# Designing a minibinder against a Tae4 amidase

The starting design is a 65-residue minibinder with three helices and a short tail, modelled against a Tae4 family amidase effector from the type VI secretion system of Massilia.

Target: MKPSYAQVLQHFPAHTSRHELYSEIGWDDLSNNPAYMNTCAVRMSYGLLRAGVPLPGARIKAKSGPLAGKYIEPGQAKLSEILKIVWGKPEVYPDEDAARVGIGDRTGVISFFRIGGGPIGHIDLIAQRPGSRFQDCARTCYWAAKPIWFWPLN

Starting design: MTLPEKAYKEFKQKAANATDEEKKKLFTELARMYDRLSKTGSMTEEEKKKLYELLMRAFGLIDDN

In silico complex, binder last:
Amino acid sequence: MKPSYAQVLQHFPAHTSRHELYSEIGWDDLSNNPAYMNTCAVRMSYGLLRAGVPLPGARIKAKSGPLAGKYIEPGQAKLSEILKIVWGKPEVYPDEDAARVGIGDRTGVISFFRIGGGPIGHIDLIAQRPGSRFQDCARTCYWAAKPIWFWPLN
Amino acid sequence: MTLPEKAYKEFKQKAANATDEEKKKLFTELARMYDRLSKTGSMTEEEKKKLYELLMRAFGLIDDN
Repeated sequence: MKPSYAQVLQHFPAHTSRHELYSEIGWDDLSNNPAYMNTCAVRMSYGLLRAGVPLPGARIKAKSGPLAGKYIEPGQAKLSEILKIVWGKPEVYPDEDAARVGIGDRTGVISFFRIGGGPIGHIDLIAQRPGSRFQDCARTCYWAAKPIWFWPLN
Repeated sequence: MTLPEKAYKEFKQKAANATDEEKKKLFTELARMYDRLSKTGSMTEEEKKKLYELLMRAFGLIDDN
């Protein structure tokens, strides 16, 4: 079952520092580990779990805070595959132009694969900003990505 | 437009918009790497490792808002 966009957003730690986030979930030992400095999937996992979305196959246990004992997925690509399991197939777009047209004024989860053709992606919440035709991500979008996946949330 | 060329433009804009000096330096270096890739069409293994490190640092700095 999919939560509303607002339910995920209210729990989504868009602006919490990495150190504050990791302290809350008992990951102080990972805060300065280079392999864990890309927090996008951790933040999405946090928002999804707090909104009641299970993450089967997530790899790293939260040790403290509201999610203690639950598993968080720190990888963007793996978290996207988990969401295929729990929400079904995303809308798949080949580029920014297709994604912006296809997503329109809807809100939801967006996953950007292989930014700039490189090895790293980004996963975020997306909505059309009031008074604007453009979509913005809750943290930041990386439109130089291929493919771009989208799951609408009402 | 190729994906590296698009990434060049995107990181160039992020560098122009950044107020934090460390973020601005990272986004500028990322833009330079993607500019080179868009022109040469390839990266060495050393360049790929460097790109990964720069992206991880940039994501870390974005997260420390």

Binder helix 1 lies along the target loop carrying Tyr142, Trp143 and Ala144, while helix 2 touches target Ile115 and Gly116. Helix 3 covers target Asn38 and Ile120, and the acidic tail meets target Arg18, Arg43 and Arg139.

Every structure and binding outcome here is computed, and none comes from an experiment. Each round edits the best design so far, called the reference, and is compared with it.

## Round 1

What happens with Phe59→Ile in helix 3 and Asp63→Ser in the tail?

Prediction: The design binds far better in silico, and both edits enter the reference. Ile59 keeps phenylalanine's contacts with target Asn38 and Tyr142, exchanges Ile120 for Cys40 and His122, and hydrogen-bonds through its backbone to Arg139. Ser63 gives up aspartate's salt bridges to target Arg43 and Arg139. The compact, branched isoleucine may fit this site better, though neither edit is tested alone.

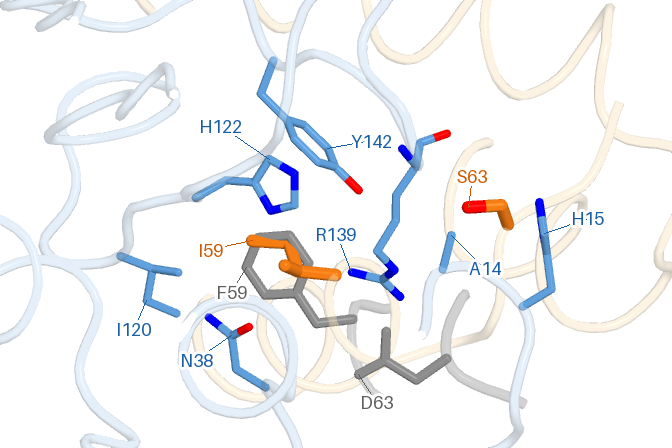
Phe59→Ile and Asp63→Ser near target Asn38, His122, Arg139 and Tyr142, with old side chains gray, new ones orange and target residues blue. Dashes in these pictures mark polar contacts in a single prediction; a bond that most other predictions lack is treated as absent in the text.

## Round 2

How do Ala7→Phe and Glu10→Tyr, both in helix 1, fare?

Prediction: Computed affinity falls sharply, and no reliable pose emerges. In the reference, Ala7 only grazes target Gly116 and Ala144, while Glu10 hydrogen-bonds to the backbone of target Trp143 and Ala144. Aromatic rings could crowd this stretch and displace those bonds.

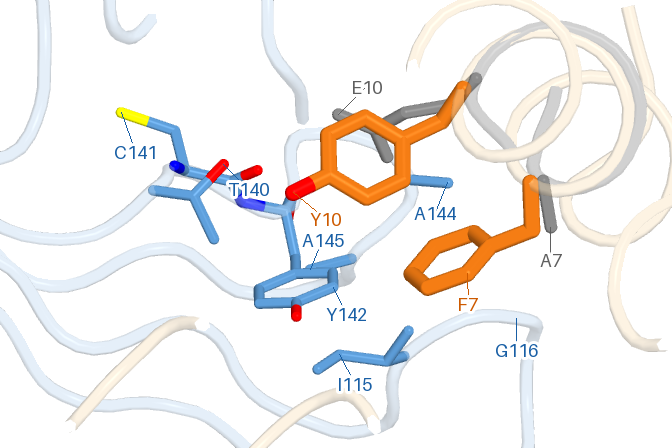
Ala7→Phe and Glu10→Tyr overlaid on the reference pose, near target Gly116, Tyr142 and Ala144.

## Round 3

What follows from Leu55→Glu and Leu61→His in helix 3?

Prediction: The variant underperforms badly in silico, with its placement uncertain. In the reference, Leu55 rests against target Ile120, and the Leu61 backbone bonds to target Arg139. Placing a charged glutamate against isoleucine is a plausible cost.

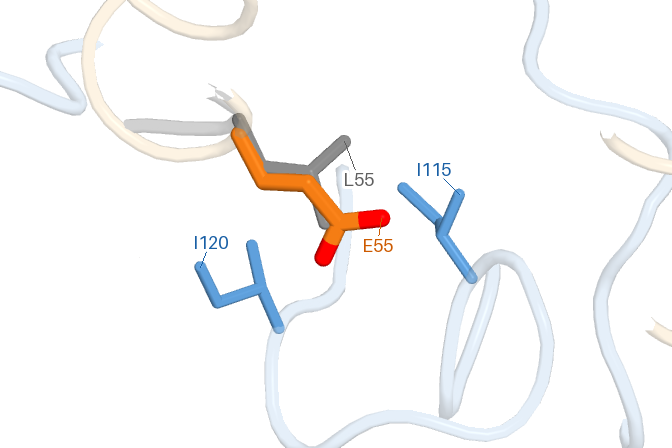
Leu55→Glu overlaid on the reference pose, beside target Ile115 and Ile120.

## Round 4

What about Glu10→His and Phe11→His in helix 1, Tyr34→Phe in helix 2 and Ser63→Asp in the tail?

Prediction: Binding is predicted to be much weaker. His10 loses glutamate's bonds to the backbone of target Trp143 and Ala144. His11 hydrogen-bonds to target Tyr142 but leaves Ile115. Phe34 stays against target Gly116, and Asp63 finds no lasting partner. Binder Lys14 also releases target Cys141 and Tyr142, suggesting that helix 1 loosens.

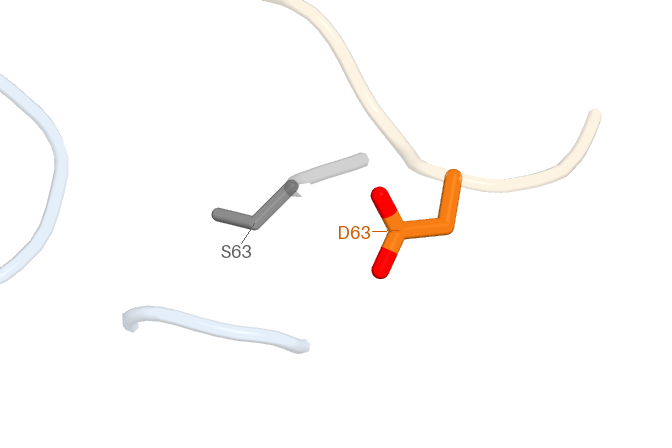
Ser63→Asp, with the old binder overlaid on the new pose and no target residue near enough to draw.

## Round 5

Where do Glu53→Met and Met56→Ser in helix 3 lead?

Prediction: Modelled affinity rises, making this the new reference. Glu53 has no consistent partner, whereas Met53 reaches target Pro34, a natural match for its nonpolar chain. Ser56 retains target Asn38 but loses Ala35 and Ile120. The new hydrophobic contact may outweigh that loss.

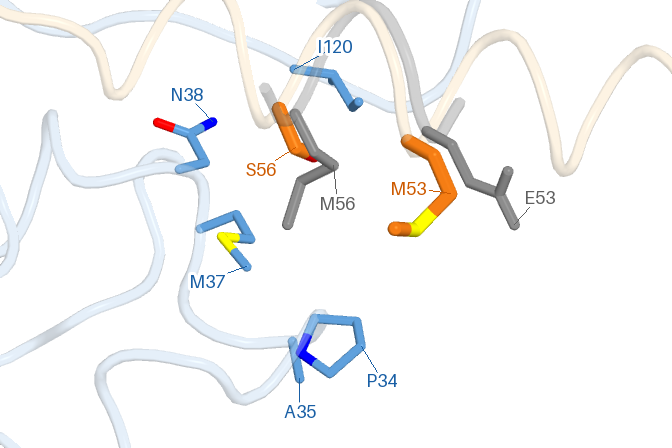
Glu53→Met and Met56→Ser near target Pro34, Ala35, Asn38 and Ile120.

## Round 6

What is the effect of Ala58→Asn and Ile59→Arg in helix 3?

Prediction: The design is expected to bind far worse, and its pose shifts. Asn58 loses alanine's faint contact with target Tyr142. Arg59 leaves the site formed by target Asn38, Cys40, His122 and Tyr142 and only brushes Thr39. A long, charged side chain probably fits poorly there.

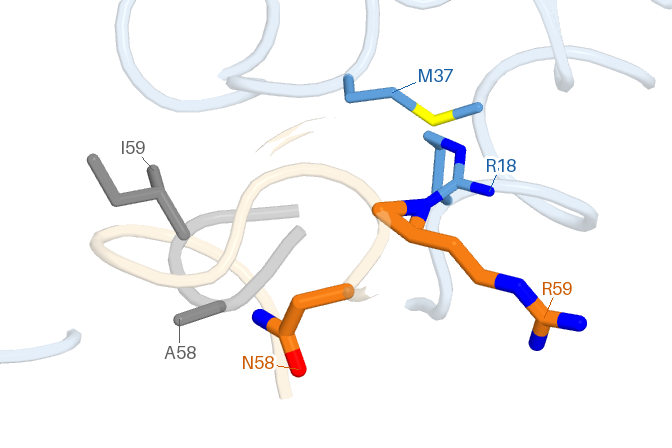
Ala58→Asn and Ile59→Arg near target Arg18 and Met37, with the old binder overlaid on the new pose.

## Round 7

What comes of Leu3→Val, Lys6→Phe and Lys14→Met in helix 1, with Ile59→Met in helix 3?

Prediction: Computed affinity drops steeply, leaving no dependable pose. Phenylalanine cannot make Lys6's salt bridge to target Glu96, and methionine lacks the amine that likely links Lys14 to the target Cys141 backbone. Valine shortens the side chain facing target Gly116 and Ala144, while Met59 alters the fit beside target Cys40. Any of these could contribute.

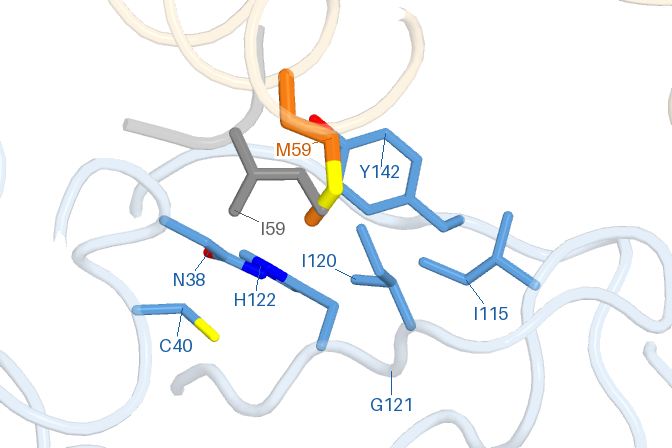
Ile59→Met among target Asn38, Cys40, His122 and Tyr142.

## Round 8

How does the binder respond to Phe27→Arg in helix 2 and Ile59→Gln in helix 3?

Prediction: It performs far worse in silico, and its position is unresolved. Phe27 only skims target Tyr142 in the reference, so arginine might instead disturb the binder's own core. Glutamine puts a polar amide where isoleucine nestles against target Cys40 and Tyr142.

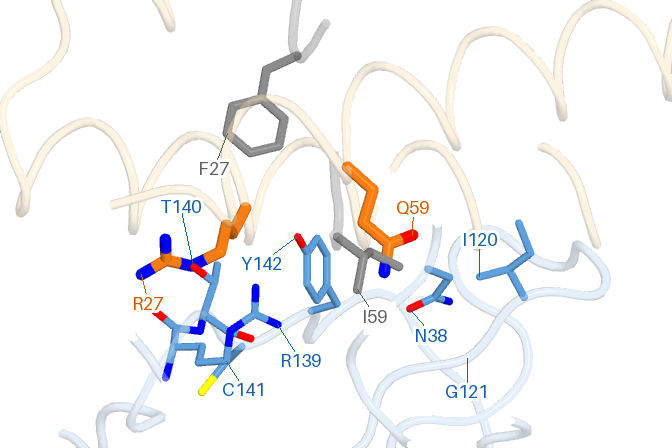
Phe27→Arg and Ile59→Gln overlaid on the reference pose, near target Asn38, Ile120 and Tyr142.

## Round 9

What do Leu55→Ser and Leu61→Val do in helix 3?

Prediction: The variant is predicted to bind much more weakly. Ser55 still touches target Ile120 but no longer Ile115, and Val61 loses the backbone bond to target Arg139. Like glutamate earlier, serine probably covers this hydrophobic patch poorly.

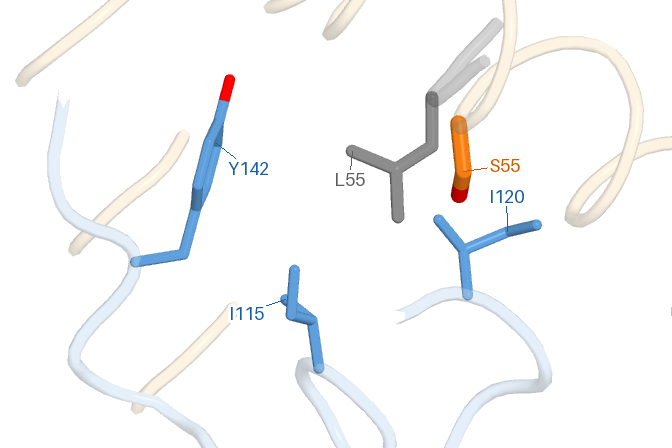
Leu55→Ser beside target Ile115, Ile120 and Tyr142.

## Round 10

What results from Ser38→Ala in helix 2, Leu55→Ile and Leu61→Asp in helix 3, and Ile62→Phe in the tail?

Prediction: This variant outperforms the reference in silico and replaces it. Asp61 trades a backbone bond to target Arg139 for a salt bridge with Arg18. Position 62 leaves target His15 and Thr16, and its backbone now bonds to Arg139. Ile55 keeps target Ile120 but loses Ile115, and binder position 38 still makes no stable contact. The new charge pair may help, though its share is unknown.

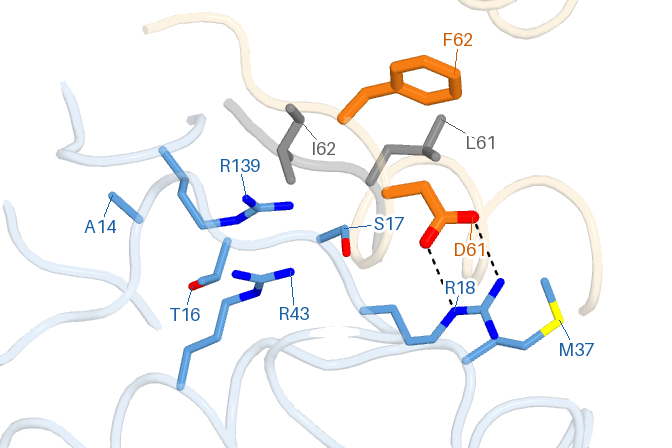
Leu61→Asp and Ile62→Phe near target Thr16, Arg18, Arg43 and Arg139.

## Round 11

How do Glu10→Tyr in helix 1 and Gly60→Glu in helix 3 compare with the reference?

Prediction: Modelled affinity falls. Glu60 gains a salt bridge to target Arg43, though its backbone no longer bonds to Thr39 or Arg43. Tyr10 bonds to the backbone of target Cys141 instead of Trp143 and Ala144, and binder Lys6 loses its bridge to target Glu96. The helix 1 losses may outweigh the added charge pair.

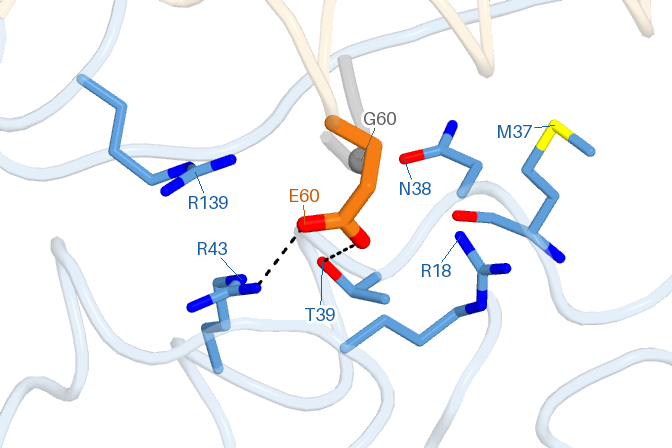
Gly60→Glu near target Arg18, Thr39, Arg43 and Arg139.

## Round 12

What happens with Ile55→Leu and Ile59→Gly in helix 3?

Prediction: The design is expected to bind worse. Leu55 keeps the contact with target Ile120. Gly59 makes backbone bonds to target Thr39 and Arg139 but has no side chain to meet Asn38, Cys40, His122 and Tyr142. That vacancy is the likelier cause.

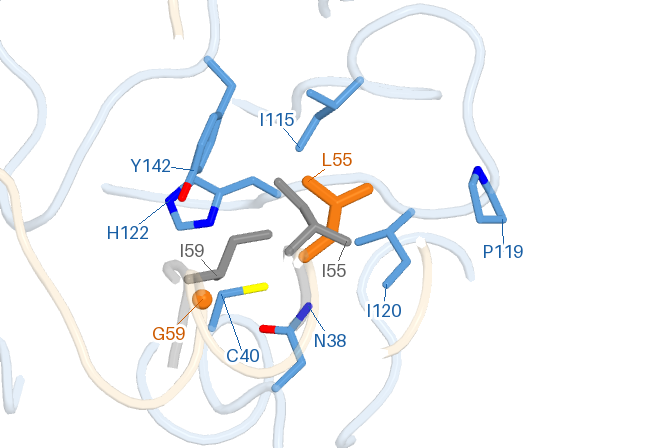
Ile55→Leu and Ile59→Gly near target Cys40, Ile120, His122 and Tyr142.

## Round 13

What about Phe11→Gln in helix 1, with Ile55→Phe, Ser56→Pro and Ile59→Met in helix 3?

Prediction: Computed binding weakens greatly, and the binder changes position. Gln11 loses target Tyr142, while Phe55 spreads across target Ile115, Ile120 and Tyr142. Pro56 keeps target Met37 but loses Asn38, and may distort the helix. Met59 leaves target Asn38, Cys40 and His122 to lie against Thr140 and Tyr142.

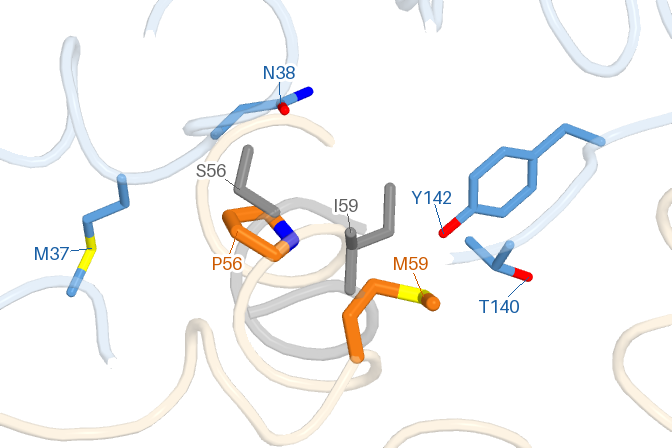
Ser56→Pro and Ile59→Met near target Met37, Asn38, Thr140 and Tyr142, with the old binder overlaid on the new pose.

## Round 14

What follows from Ser63→Gln and Asn65→Ser in the tail?

Prediction: Modelled affinity is about unchanged, so the reference stays. Gln63 adds hydrogen bonds to target His15 and Arg139, while Ser65 loses asparagine's bonds to target Asp136, Cys137 and Arg139. These changes may cancel, or tail contacts may count for little.

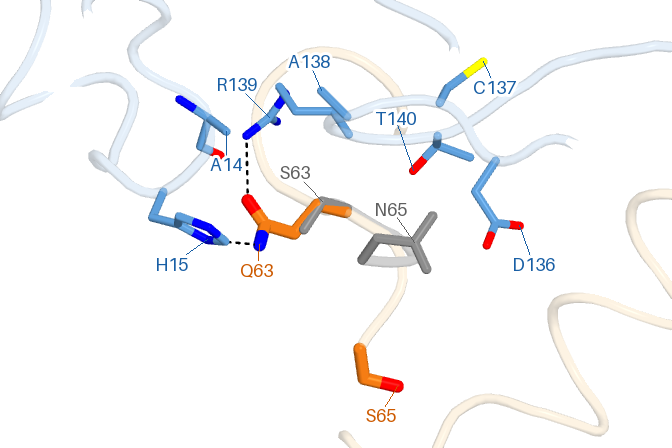
Ser63→Gln and Asn65→Ser near target His15, Asp136, Cys137 and Arg139.

## Round 15

Where do Ser56→Gln in helix 3 and Ser63→Asp in the tail lead?

Prediction: The variant is predicted to bind about as well as the reference, which is retained. Gln56 keeps target Asn38 and swaps Met37 for Ile120. Asp63 gains a salt bridge to target Arg139 and a hydrogen bond to His15. Meanwhile, binder Met53 leaves target Pro34 and binder Asn65 releases target Asp136, perhaps offsetting the gains.

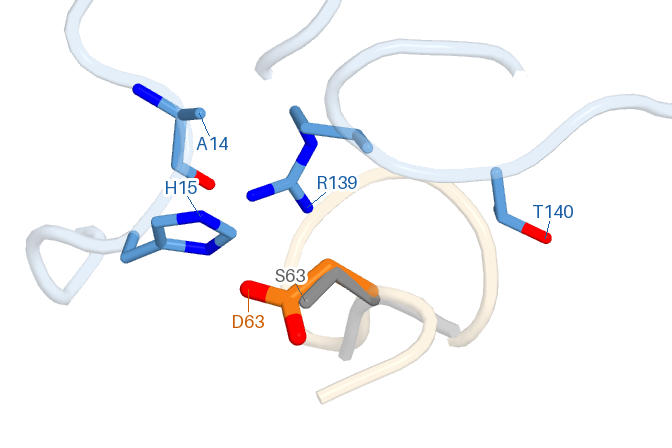
Ser63→Asp near target His15, Arg139 and Thr140.

## Round 16

What is the effect of Ser56→Gly and Ala58→Lys in helix 3?

Prediction: Expected affinity falls a long way. Gly56 loses target Met37 and only grazes Asn38 and Ile120, while Lys58 has no consistent partner. These modest contact changes do not explain so large a drop, although glycine may destabilize the helix.

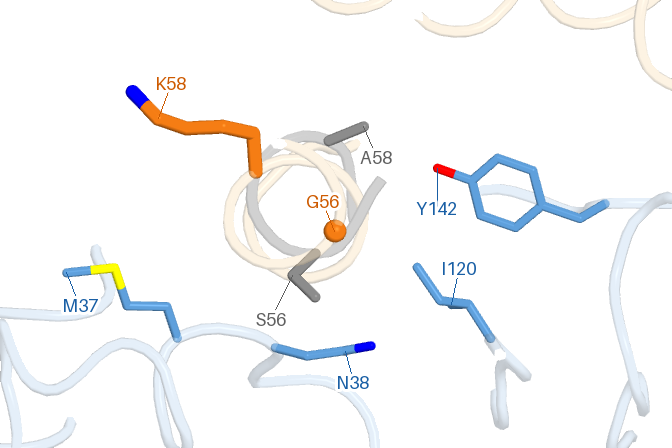
Ser56→Gly and Ala58→Lys near target Met37, Asn38, Ile120 and Tyr142.

## Round 17

What comes of Ile59→Tyr and Gly60→Leu in helix 3?

Prediction: The design underperforms by a wide margin in silico. Tyr59 lies against target Thr140 and Tyr142, away from Cys40 and His122. Leu60 loses glycine's backbone bonds to target Thr39, Arg43 and Arg139, and binder Asp61 parts from target Arg18. The added bulk likely prevents this end of the helix from seating closely.

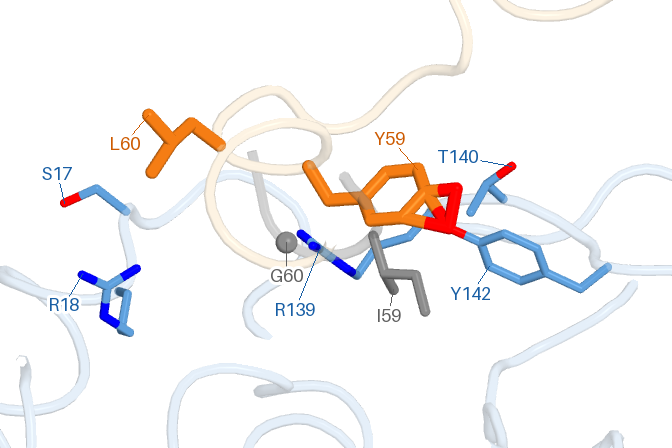
Ile59→Tyr and Gly60→Leu near target Arg18, Arg139, Thr140 and Tyr142, with the old binder overlaid on the new pose.

## What does this target want from a binder?

The best design comes from round 10. It carries Ser38→Ala, Glu53→Met, Leu55→Ile, Met56→Ser, Phe59→Ile, Leu61→Asp, Ile62→Phe and Asp63→Ser. Its interface is confidently modelled, and it is predicted to bind far better than the start.

Final design: MTLPEKAYKEFKQKAANATDEEKKKLFTELARMYDRLAKTGSMTEEEKKKLYMLISRAIGDFSDN

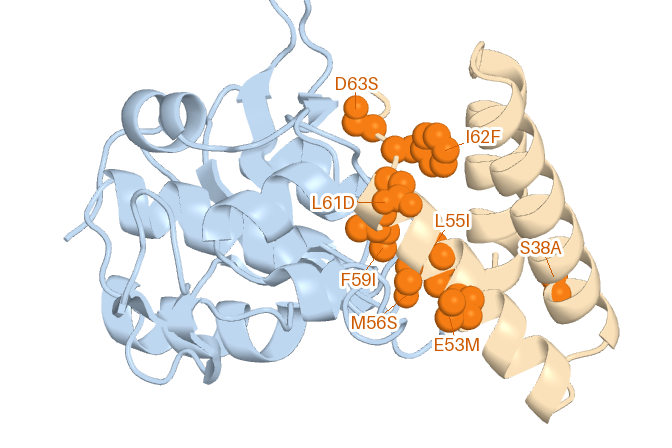
The whole final complex, with the target pale blue, the binder pale orange and side chains that differ from the start as orange spheres.

Since edits always come in groups, each positional preference is an inference. In helix 3, the predictions favor a compact, branched Ile59 against target Asn38, Cys40, His122 and Tyr142, followed by Gly60, whose backbone bonds to target Thr39, Arg43 and Arg139. They also favor leucine or isoleucine at 55 against target Ile120, a nonpolar Met53 beside target Pro34, and an acidic Asp61 facing target Arg18.

In helix 1, they favor keeping Leu3 against the target loops, Lys6 paired with target Glu96, Glu10 and Lys14 bonded to the target backbone around Tyr142, and Phe11 against that tyrosine. The tail's backbone bonds to target Arg139, but extra polar contacts at binder position 63 bring no clear computed gain.

The predictions argue against replacing Ile59 with glycine or a long, aromatic or polar residue, and against enlarging Ala58 or Gly60. They likewise disfavor rings at 10, polar residues at 11 or 55, and glycine or proline at 56.